# Editing a nanobody against the putative regulator AlpA

The target is the putative DNA-binding transcriptional regulator AlpA from Nesterenkonia, or possibly one domain of it.

Target sequence: MEAENLPPLMTTKQVSELTGIPEGSLKYFRHRGHGGPRSFALTPRAIRYSRESVLEWISERMQADEQISA

Starting nanobody, numbered sequentially along the chain: QVQLVESGGGLVQAGGSLRLSCAASGNISPINLWGWYRQTPGSQRELVATIFLYNPYYAGNTNYVDSVKGRFTISGDNAKNTVYLQMSSLKPEDTAVYYCNLKGFGPSSLRFRKYWGQGTQVTVSS

Backbone model:
Amino acid sequence: MEAENLPPLMTTKQVSELTGIPEGSLKYFRHRGHGGPRSFALTPRAIRYSRESVLEWISERMQADEQISA
Amino acid sequence: QVQLVESGGGLVQAGGSLRLSCAASGNISPINLWGWYRQTPGSQRELVATIFLYNPYYAGNTNYVDSVKGRFTISGDNAKNTVYLQMSSLKPEDTAVYYCNLKGFGPSSLRFRKYWGQGTQVTVSS
Repeated sequence: MEAENLPPLMTTKQVSELTGIPEGSLKYFRHRGHGGPRSFALTPRAIRYSRESVLEWISERMQADEQISA
Repeated sequence: QVQLVESGGGLVQAGGSLRLSCAASGNISPINLWGWYRQTPGSQRELVATIFLYNPYYAGNTNYVDSVKGRFTISGDNAKNTVYLQMSSLKPEDTAVYYCNLKGFGPSSLRFRKYWGQGTQVTVSS
């Protein structure tokens, strides 16, 4: 998944391609209720992540890495 | 591949203001964490402020070290690949070399490419 043109709603596969996190790990985080970008059910069988939720999560990870590196 | 050039440093009296700029040349990621750091002789670099930018949709979360909150503002201009540090109410303890840092988010992983500028001196006289 190329970062220049993120779709407004992303699938678990698209988030996995962007972040390098395996889909299984993303599903685990979703089931657990924390640890990954926030998701929602577009339909009962269709899970989506808003682009904004994914970017917010990436921002938090990059900022946490900065504090640990300091 | 990427170079960062800081500018805007100099000598200023306490209570004064300066605006630092950091421009990136070359191909940078669309998803970046920019930072300003400062360092005095004999100490490690201290984080001052960060801003998260995603061109063109998100000019995002900022963070500041407590000692500069309310006095310094970080901002970005995605069209120019540039970030700024507006420094106000300057104190002698703000005297340091200020460095620009860029973390670019890489595709397909959470690996970050990091770049540093050469630094710009800020001197605040009492």

All structures and binding changes here come from computer modelling, and none was measured.

## Mutant 1

Leu33→Ser in CDR1, Tyr54→Leu in CDR2 and Phe105→Trp in CDR3 together scored far below the starting nanobody and were dropped. The original side chains had rested against the target: Leu33 on Met62 and Gln63, Tyr54 on Leu6 and Leu55, and Phe105 on Leu18, Ile58 and Met62. The mutant could not be placed reliably, so its contacts are unknown.

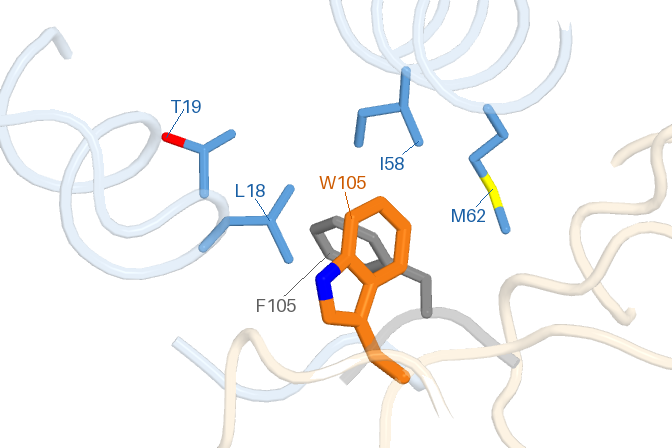
Phe105→Trp, overlaid on the earlier pose near target Leu18, Thr19, Ile58 and Met62, with the old side chain gray, the new one orange and the target blue. The close-ups each come from a single predicted structure, whose polar contacts are dashed; the text follows the consensus of the predictions, so the two can differ.

## Mutant 2

The CDR3 edits Phe105→Leu and Leu110→Gly were predicted to improve binding and were kept. Leu105 retained target Leu18 but gave up Ile58 and Met62. Gly110 lost the contact with target Trp57 while preserving the backbone hydrogen bond to Thr19. Smaller side chains may let the loop settle more easily, though neither edit was tested alone.

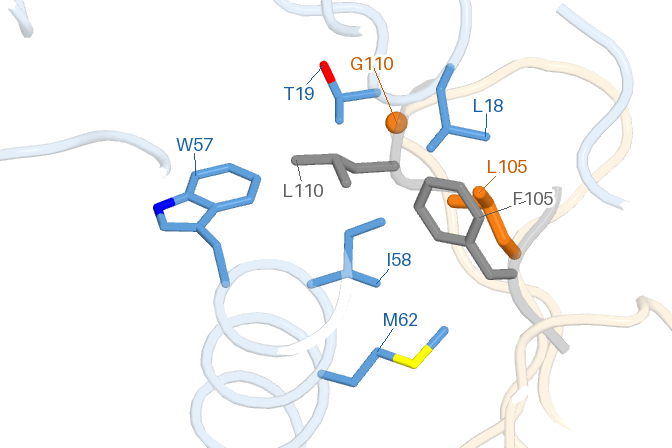
Phe105→Leu and Leu110→Gly with target Leu18, Thr19, Trp57, Ile58 and Met62.

## Mutant 3

With Ser108→Gly in CDR3, predicted affinity rose, making this the best design so far. The serine had no lasting contact, whereas Gly108 formed a backbone hydrogen bond with target Glu17. Binder Leu105 also reached target Ile68, and Gly110 bonded to the backbone of Ser69. Glycine allows backbone angles that other residues resist, which probably helped the loop meet the target's main chain.

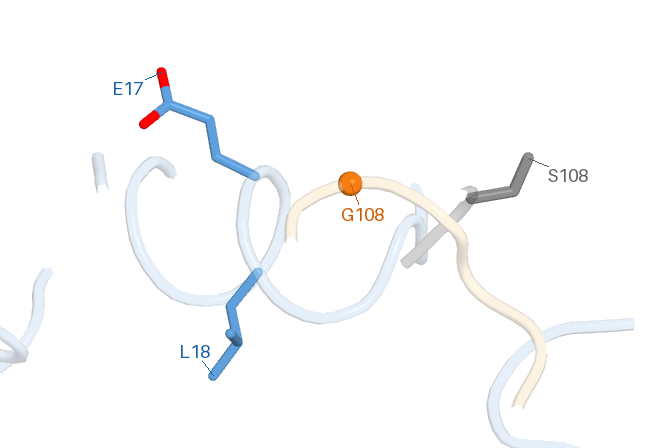
Ser108→Gly near target Glu17 and Leu18, with the old binder overlaid on the new pose.

## Mutant 4

Asn32→Phe and Leu33→Tyr in CDR1, with Gly104→Met in CDR3, were predicted to impair binding severely and were discarded. Asn32 and Gly104 had only grazed target Met62, while Leu33 lay against it and Gln63. Enlarging all three may have crowded this helix, but no dependable pose emerged to show it.

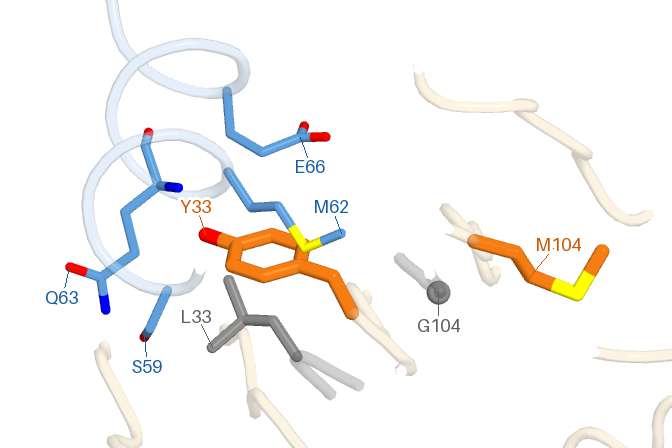
Leu33→Tyr and Gly104→Met near target Ser59, Met62, Gln63 and Glu66.

## Mutant 5

Combining Asn32→Gly in CDR1 with Lys103→Arg and Gly108→Asp in CDR3 sent predicted affinity sharply down, and the edits were dropped. Lys103 had formed a salt bridge with target Asp65 and a hydrogen bond to the Met62 backbone. Arginine keeps the charge but changes its geometry, and aspartate at 108 would bring an acid near target Glu17. Either could matter, but the mutant's placement was too uncertain to tell.

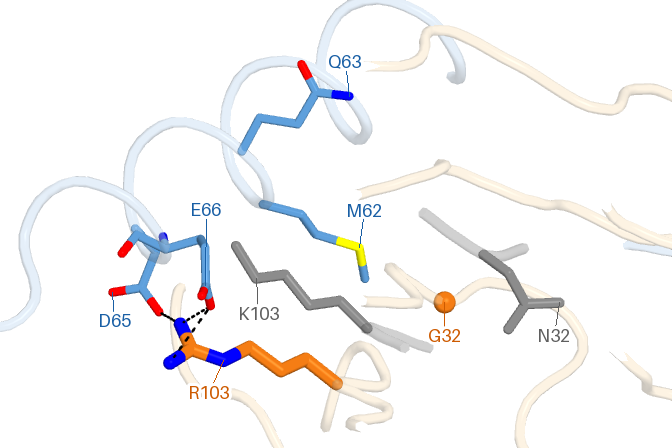
Lys103→Arg and Asn32→Gly near target Met62, Gln63, Asp65 and Glu66.

## Mutant 6

Phe112→Tyr in CDR3 scored below the best design so far and was not kept. The phenylalanine had nestled against target Met62 and the loop from Asp65 to Ile68, with a backbone hydrogen bond to Gln67. Tyrosine held Met62 and hydrogen-bonded to Asp65 but lost the rest, and binder Leu105 left Ile68. In this design, the new polar bond apparently did not repay the lost packing.

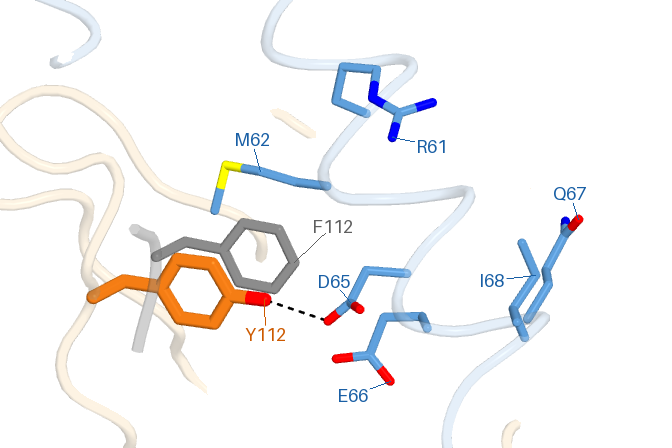
Phe112→Tyr with target Arg61, Met62 and Asp65 through Ile68.

## Mutant 7

Predicted affinity fell steeply with Tyr54→Leu in CDR2 plus Leu105→Ile and Phe112→Pro in CDR3, so none was retained. Tyr54 had hydrogen-bonded to the backbone of target Ala3, Glu4 and Leu6, which a leucine side chain cannot do. Leu105 had touched target Ile58 and Ile68, and proline at 112 removes both a ring and a backbone NH. With no trustworthy pose, the causes cannot be separated.

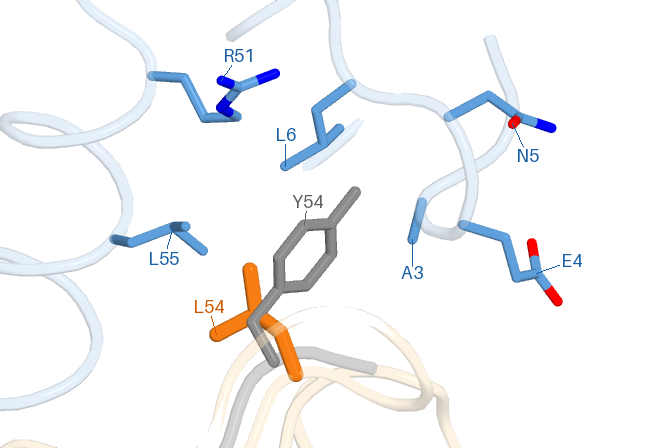
Tyr54→Leu, overlaid on the earlier pose near target Ala3 through Leu6, Arg51 and Leu55.

## Mutant 8

Tyr54→Phe in CDR2, with Arg111→Thr and Lys114→His in CDR3, scored far below the best design so far and was set aside. Phenylalanine lacks the hydroxyl that tyrosine offers the target's N-terminal backbone. Arg111 had leaned on target Gln67, and Lys114 had formed a salt bridge with Asp65 that a mostly neutral histidine would struggle to replace. The mutant's own contacts could not be established.

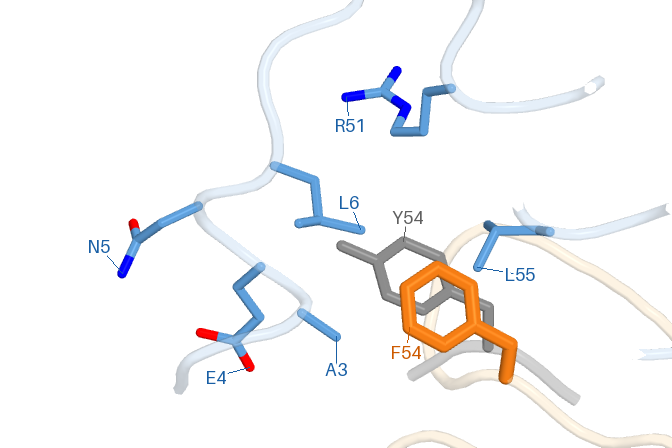
Tyr54→Phe near target Ala3 through Leu6, Arg51 and Leu55.

## Mutant 9

The CDR2 pair Phe52→Tyr and Asn55→His was predicted to impair binding greatly and was dropped. Phe52 had lain along the target helix at Leu55, Ser59 and Met62, while binder Asn55 just brushed target Glu4. An added hydroxyl may fit poorly against that largely nonpolar surface, although the pose was unresolved and the histidine could also be responsible.

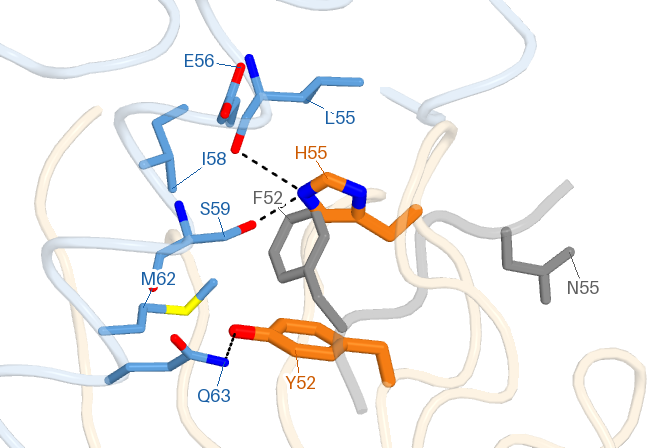
Phe52→Tyr and Asn55→His near target Leu55, Glu56, Ile58, Ser59, Met62 and Gln63.

## Mutant 10

Phe52→Ile in CDR2, with Leu105→Trp and Arg111→Tyr in CDR3, caused a large fall in predicted affinity and was not carried forward. Trp105 spread over target Thr19, Trp57, Ile58, Arg61 and Met62. However, Ile52 lost Met62, and Tyr111 exchanged the Gln67 contact for a glancing one with Ile68. Binder Lys103 also lost its bonds to Met62 and Asp65, and Gly110 its bond to Ser69. The broader packing at 105 evidently did not offset these losses.

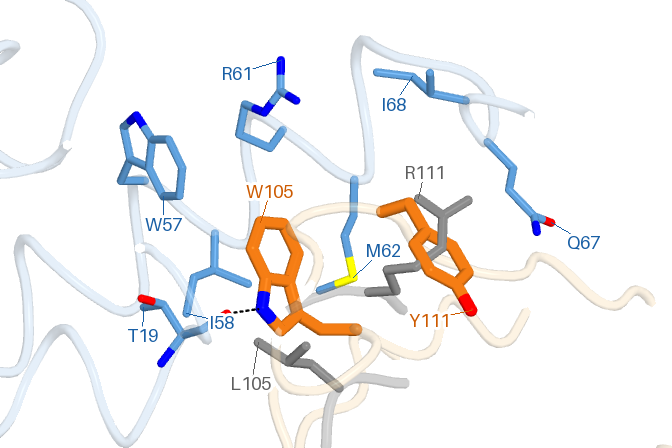
Leu105→Trp and Arg111→Tyr with target Thr19, Trp57, Ile58, Arg61, Met62, Gln67 and Ile68.

## Mutant 11

Tyr58→Pro in CDR2 left predicted affinity about level and was not adopted. The tyrosine's contact with target Leu55 disappeared, while binder Tyr57 gained a hydrogen bond to target Arg51. These changes may have balanced out, or position 58 may simply contribute little.

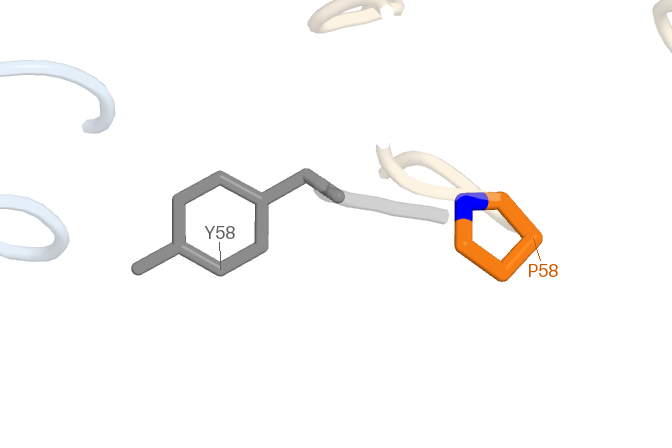
Tyr58→Pro, with the old binder overlaid on the new pose and no target residue close enough to draw.

## Mutant 12

Three CDR2 edits, Phe52→Val, Tyr54→Arg and Tyr57→Asp, scored far below the best design so far and were abandoned. They removed the rings of Phe52 and Tyr54, which both covered target Leu55, and that of Tyr57, which only skimmed Arg51. A small valine and two charged residues are probably poor substitutes over this patch, though no credible pose was found.

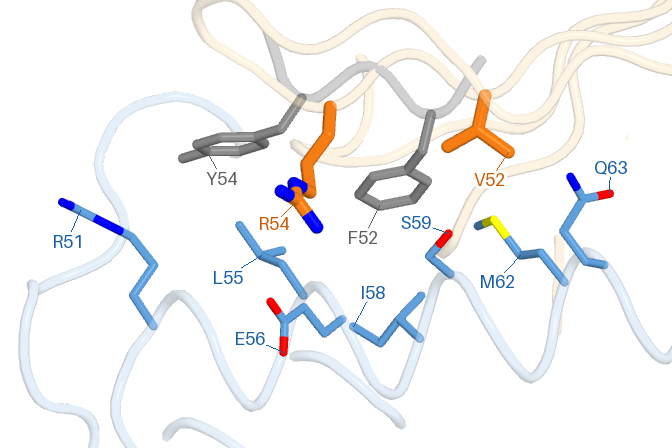
Tyr54→Arg and Phe52→Val near target Arg51, Leu55, Glu56, Ile58, Ser59, Met62 and Gln63.

## Mutant 13

Pro30→Lys and Ile31→Phe in CDR1, with Gly110→Met in CDR3, were predicted to weaken binding markedly and were dropped. Lys30 lost target Glu4, Phe31 traded Ala3 for Ile58, and Met110 lacked glycine's backbone bonds to Thr19 and Ser69. The pose shifted, bringing binder Tyr37 and Lys103 onto target Glu66 but breaking Tyr54's bond to Leu6. The added bulk may have pushed the nanobody out of position.

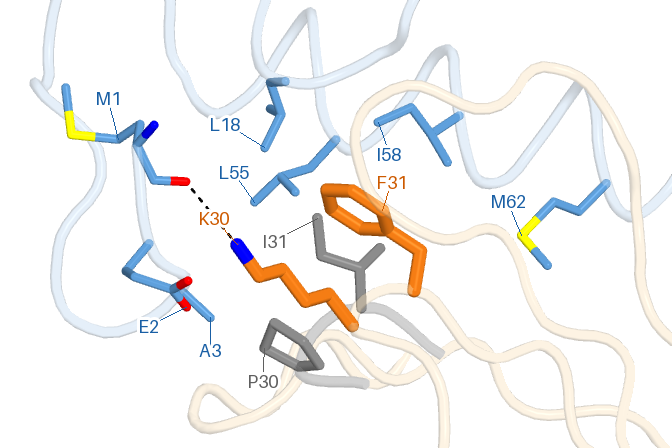
Ile31→Phe and Pro30→Lys with target Met1 through Ala3, Leu18, Leu55, Ile58 and Met62.

## Mutant 14

Pro56→Phe in CDR2, with Gly104→Tyr and Gly106→Leu in CDR3, was predicted to improve binding and became the best design so far. Phe56 and Leu106 made no persistent contact, and Tyr104, like the glycine before it, only grazed target Met62. Binder Asn55 gained a hydrogen bond to the target's Glu4 backbone, while Phe52 lost Met62 and Leu105 lost Ile68. These contacts do not clearly explain the gain, which might come from altered loop shapes.

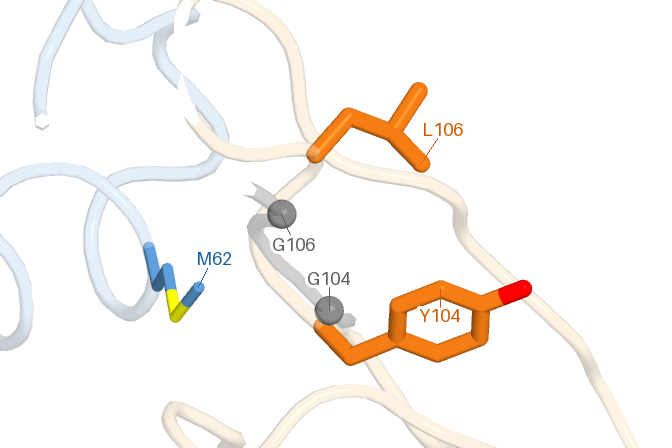
Gly104→Tyr and Gly106→Leu near target Met62.

## Mutant 15

On its own, Phe52→Ile in CDR2 scored far below the best design so far, so phenylalanine stayed. Isoleucine kept target Ser59 but lost Leu55, and binder Tyr54 lost its hydrogen bonds to the backbone of target Ala3, Glu4 and Leu6. The ring at 52 therefore seems both to cover the helix and to hold its neighbor in place.

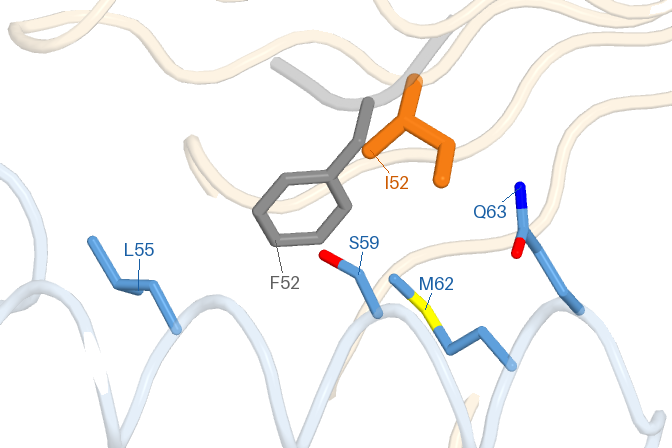
Phe52→Ile with target Leu55, Ser59, Met62 and Gln63.

## Mutant 16

Predicted affinity dropped sharply with Lys103→Asn in CDR3, and the edit was discarded. Asparagine hydrogen-bonded to target Glu66 but gave up the Asp65 salt bridge and the contacts with Met62. Although binder Phe52 gained packing, Gly110 came away from target Ile68 and Ser69, and Arg111 from Gln67. Lysine's length and charge appear to help secure this acidic loop of the target.

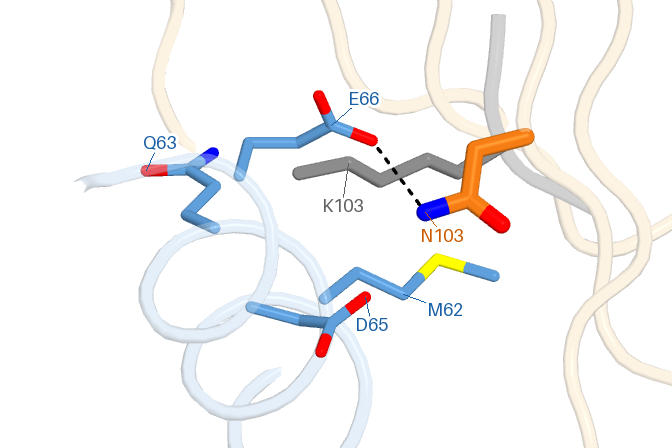
Lys103→Asn with target Met62, Gln63, Asp65 and Glu66.

## Mutant 17

Leu33→Ala in CDR1 was predicted to impair binding and was not kept. Alanine still touched target Met62 but no longer reached Gln63. Binder Lys103 stopped resting on Met62 and Arg111 left Gln67, while Ile31 gained Ala3 and Phe52 regained Met62. Leucine probably fills the space beside the helix better than a lone methyl group.

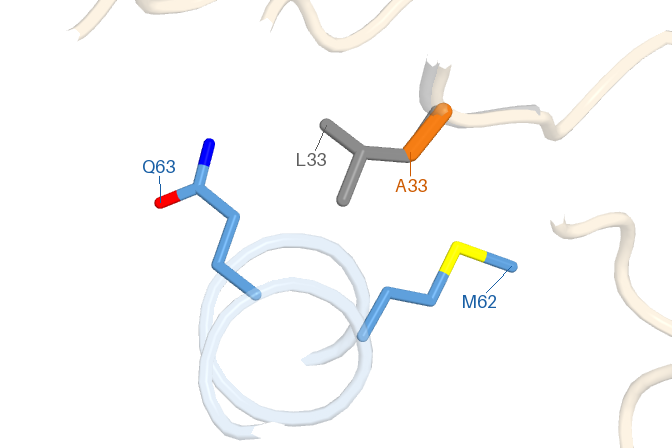
Leu33→Ala with target Met62 and Gln63.

## Mutant 18

Leu53→Ser in CDR2 with Phe112→Tyr in CDR3 scored about even with the best design so far, which was retained. Position 53 had no regular target contact before or after. Unlike in mutant 6, Tyr112 preserved most of the packing along the target loop, and it added hydrogen bonds to Asp65 and the Glu66 backbone. Tyrosine thus seems tolerable when the ring stays seated, though either the serine or the edits from mutant 14 could account for the difference.

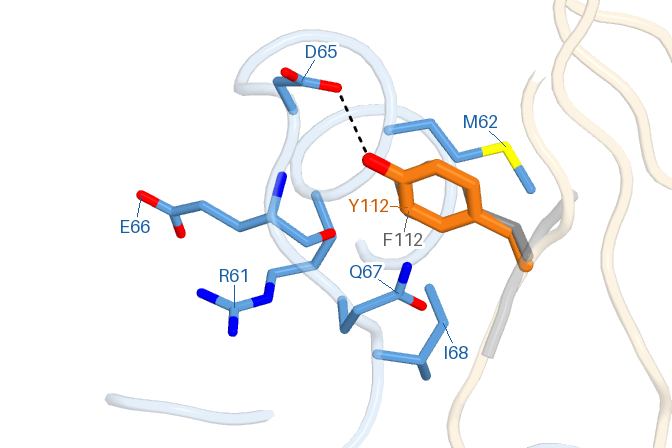
Phe112→Tyr with target Arg61, Met62 and Asp65 through Ile68.

## Mutant 19

Phe56→Pro in CDR2 and Ser109→Arg in CDR3 made little difference to predicted affinity and were not adopted. Position 56 remained without a stable contact, and Arg109, like serine, only brushed target Thr19 and Gly20. Binder Tyr54 and Asn55 lost their bonds to the target's Glu4 backbone. The level result suggests that Phe56 is dispensable, unless the arginine compensated.

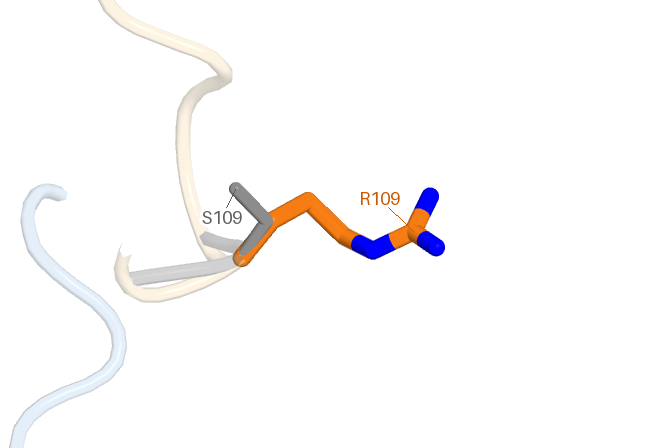
Ser109→Arg, with no target residue close enough to draw.

## The final design

Mutant 14 was the best overall, carrying Pro56→Phe, Gly104→Tyr, Phe105→Leu, Gly106→Leu, Ser108→Gly and Leu110→Gly. It scored far above the starting nanobody, and its predicted interface was moderately confident.

Final sequence: QVQLVESGGGLVQAGGSLRLSCAASGNISPINLWGWYRQTPGSQRELVATIFLYNFYYAGNTNYVDSVKGRFTISGDNAKNTVYLQMSSLKPEDTAVYYCNLKYLLPGSGRFRKYWGQGTQVTVSS

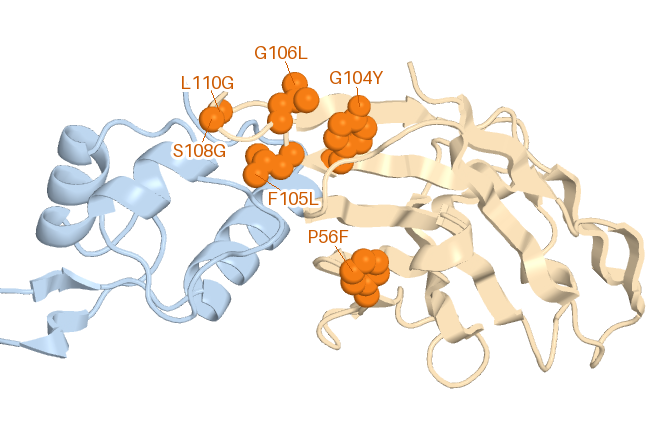
The final complex, with the target pale blue, the binder pale orange and the side chains that differ from the start as orange spheres.

## What this target wants from a binder

Along the target helix from Leu55 to Gln63, the predictions favored well-fitted nonpolar side chains: phenylalanine at binder position 52 and leucine at 33, each supported by a single edit. Beside them, Tyr54 covered target Leu6 and Leu55 and hydrogen-bonded to the N-terminal backbone. Every mutant that replaced it scored far lower, though always with other edits present.

At the target loop from Asp65 to Ser69, the predictions favored a long, positive lysine at binder position 103, with Lys114 also pairing with Asp65. Position 112 suited an aromatic ring, with phenylalanine safer than tyrosine.

Near target Glu17 to Thr19, the favored CDR3 had leucine at 105 and glycines at 108 and 110. In the final model, Gly108 bonded to the backbone of target Leu18, and Gly110 to that of Thr19, Ile68 and Ser69.

The predictions argued against shrinking binder residues 33, 52 or 103 and, less directly, against adding bulk at 105 or 110. Positions 53, 56, 58 and 109 appeared more forgiving. New contacts were a poor guide when they came at the expense of the existing packing, salt bridges and backbone bonds.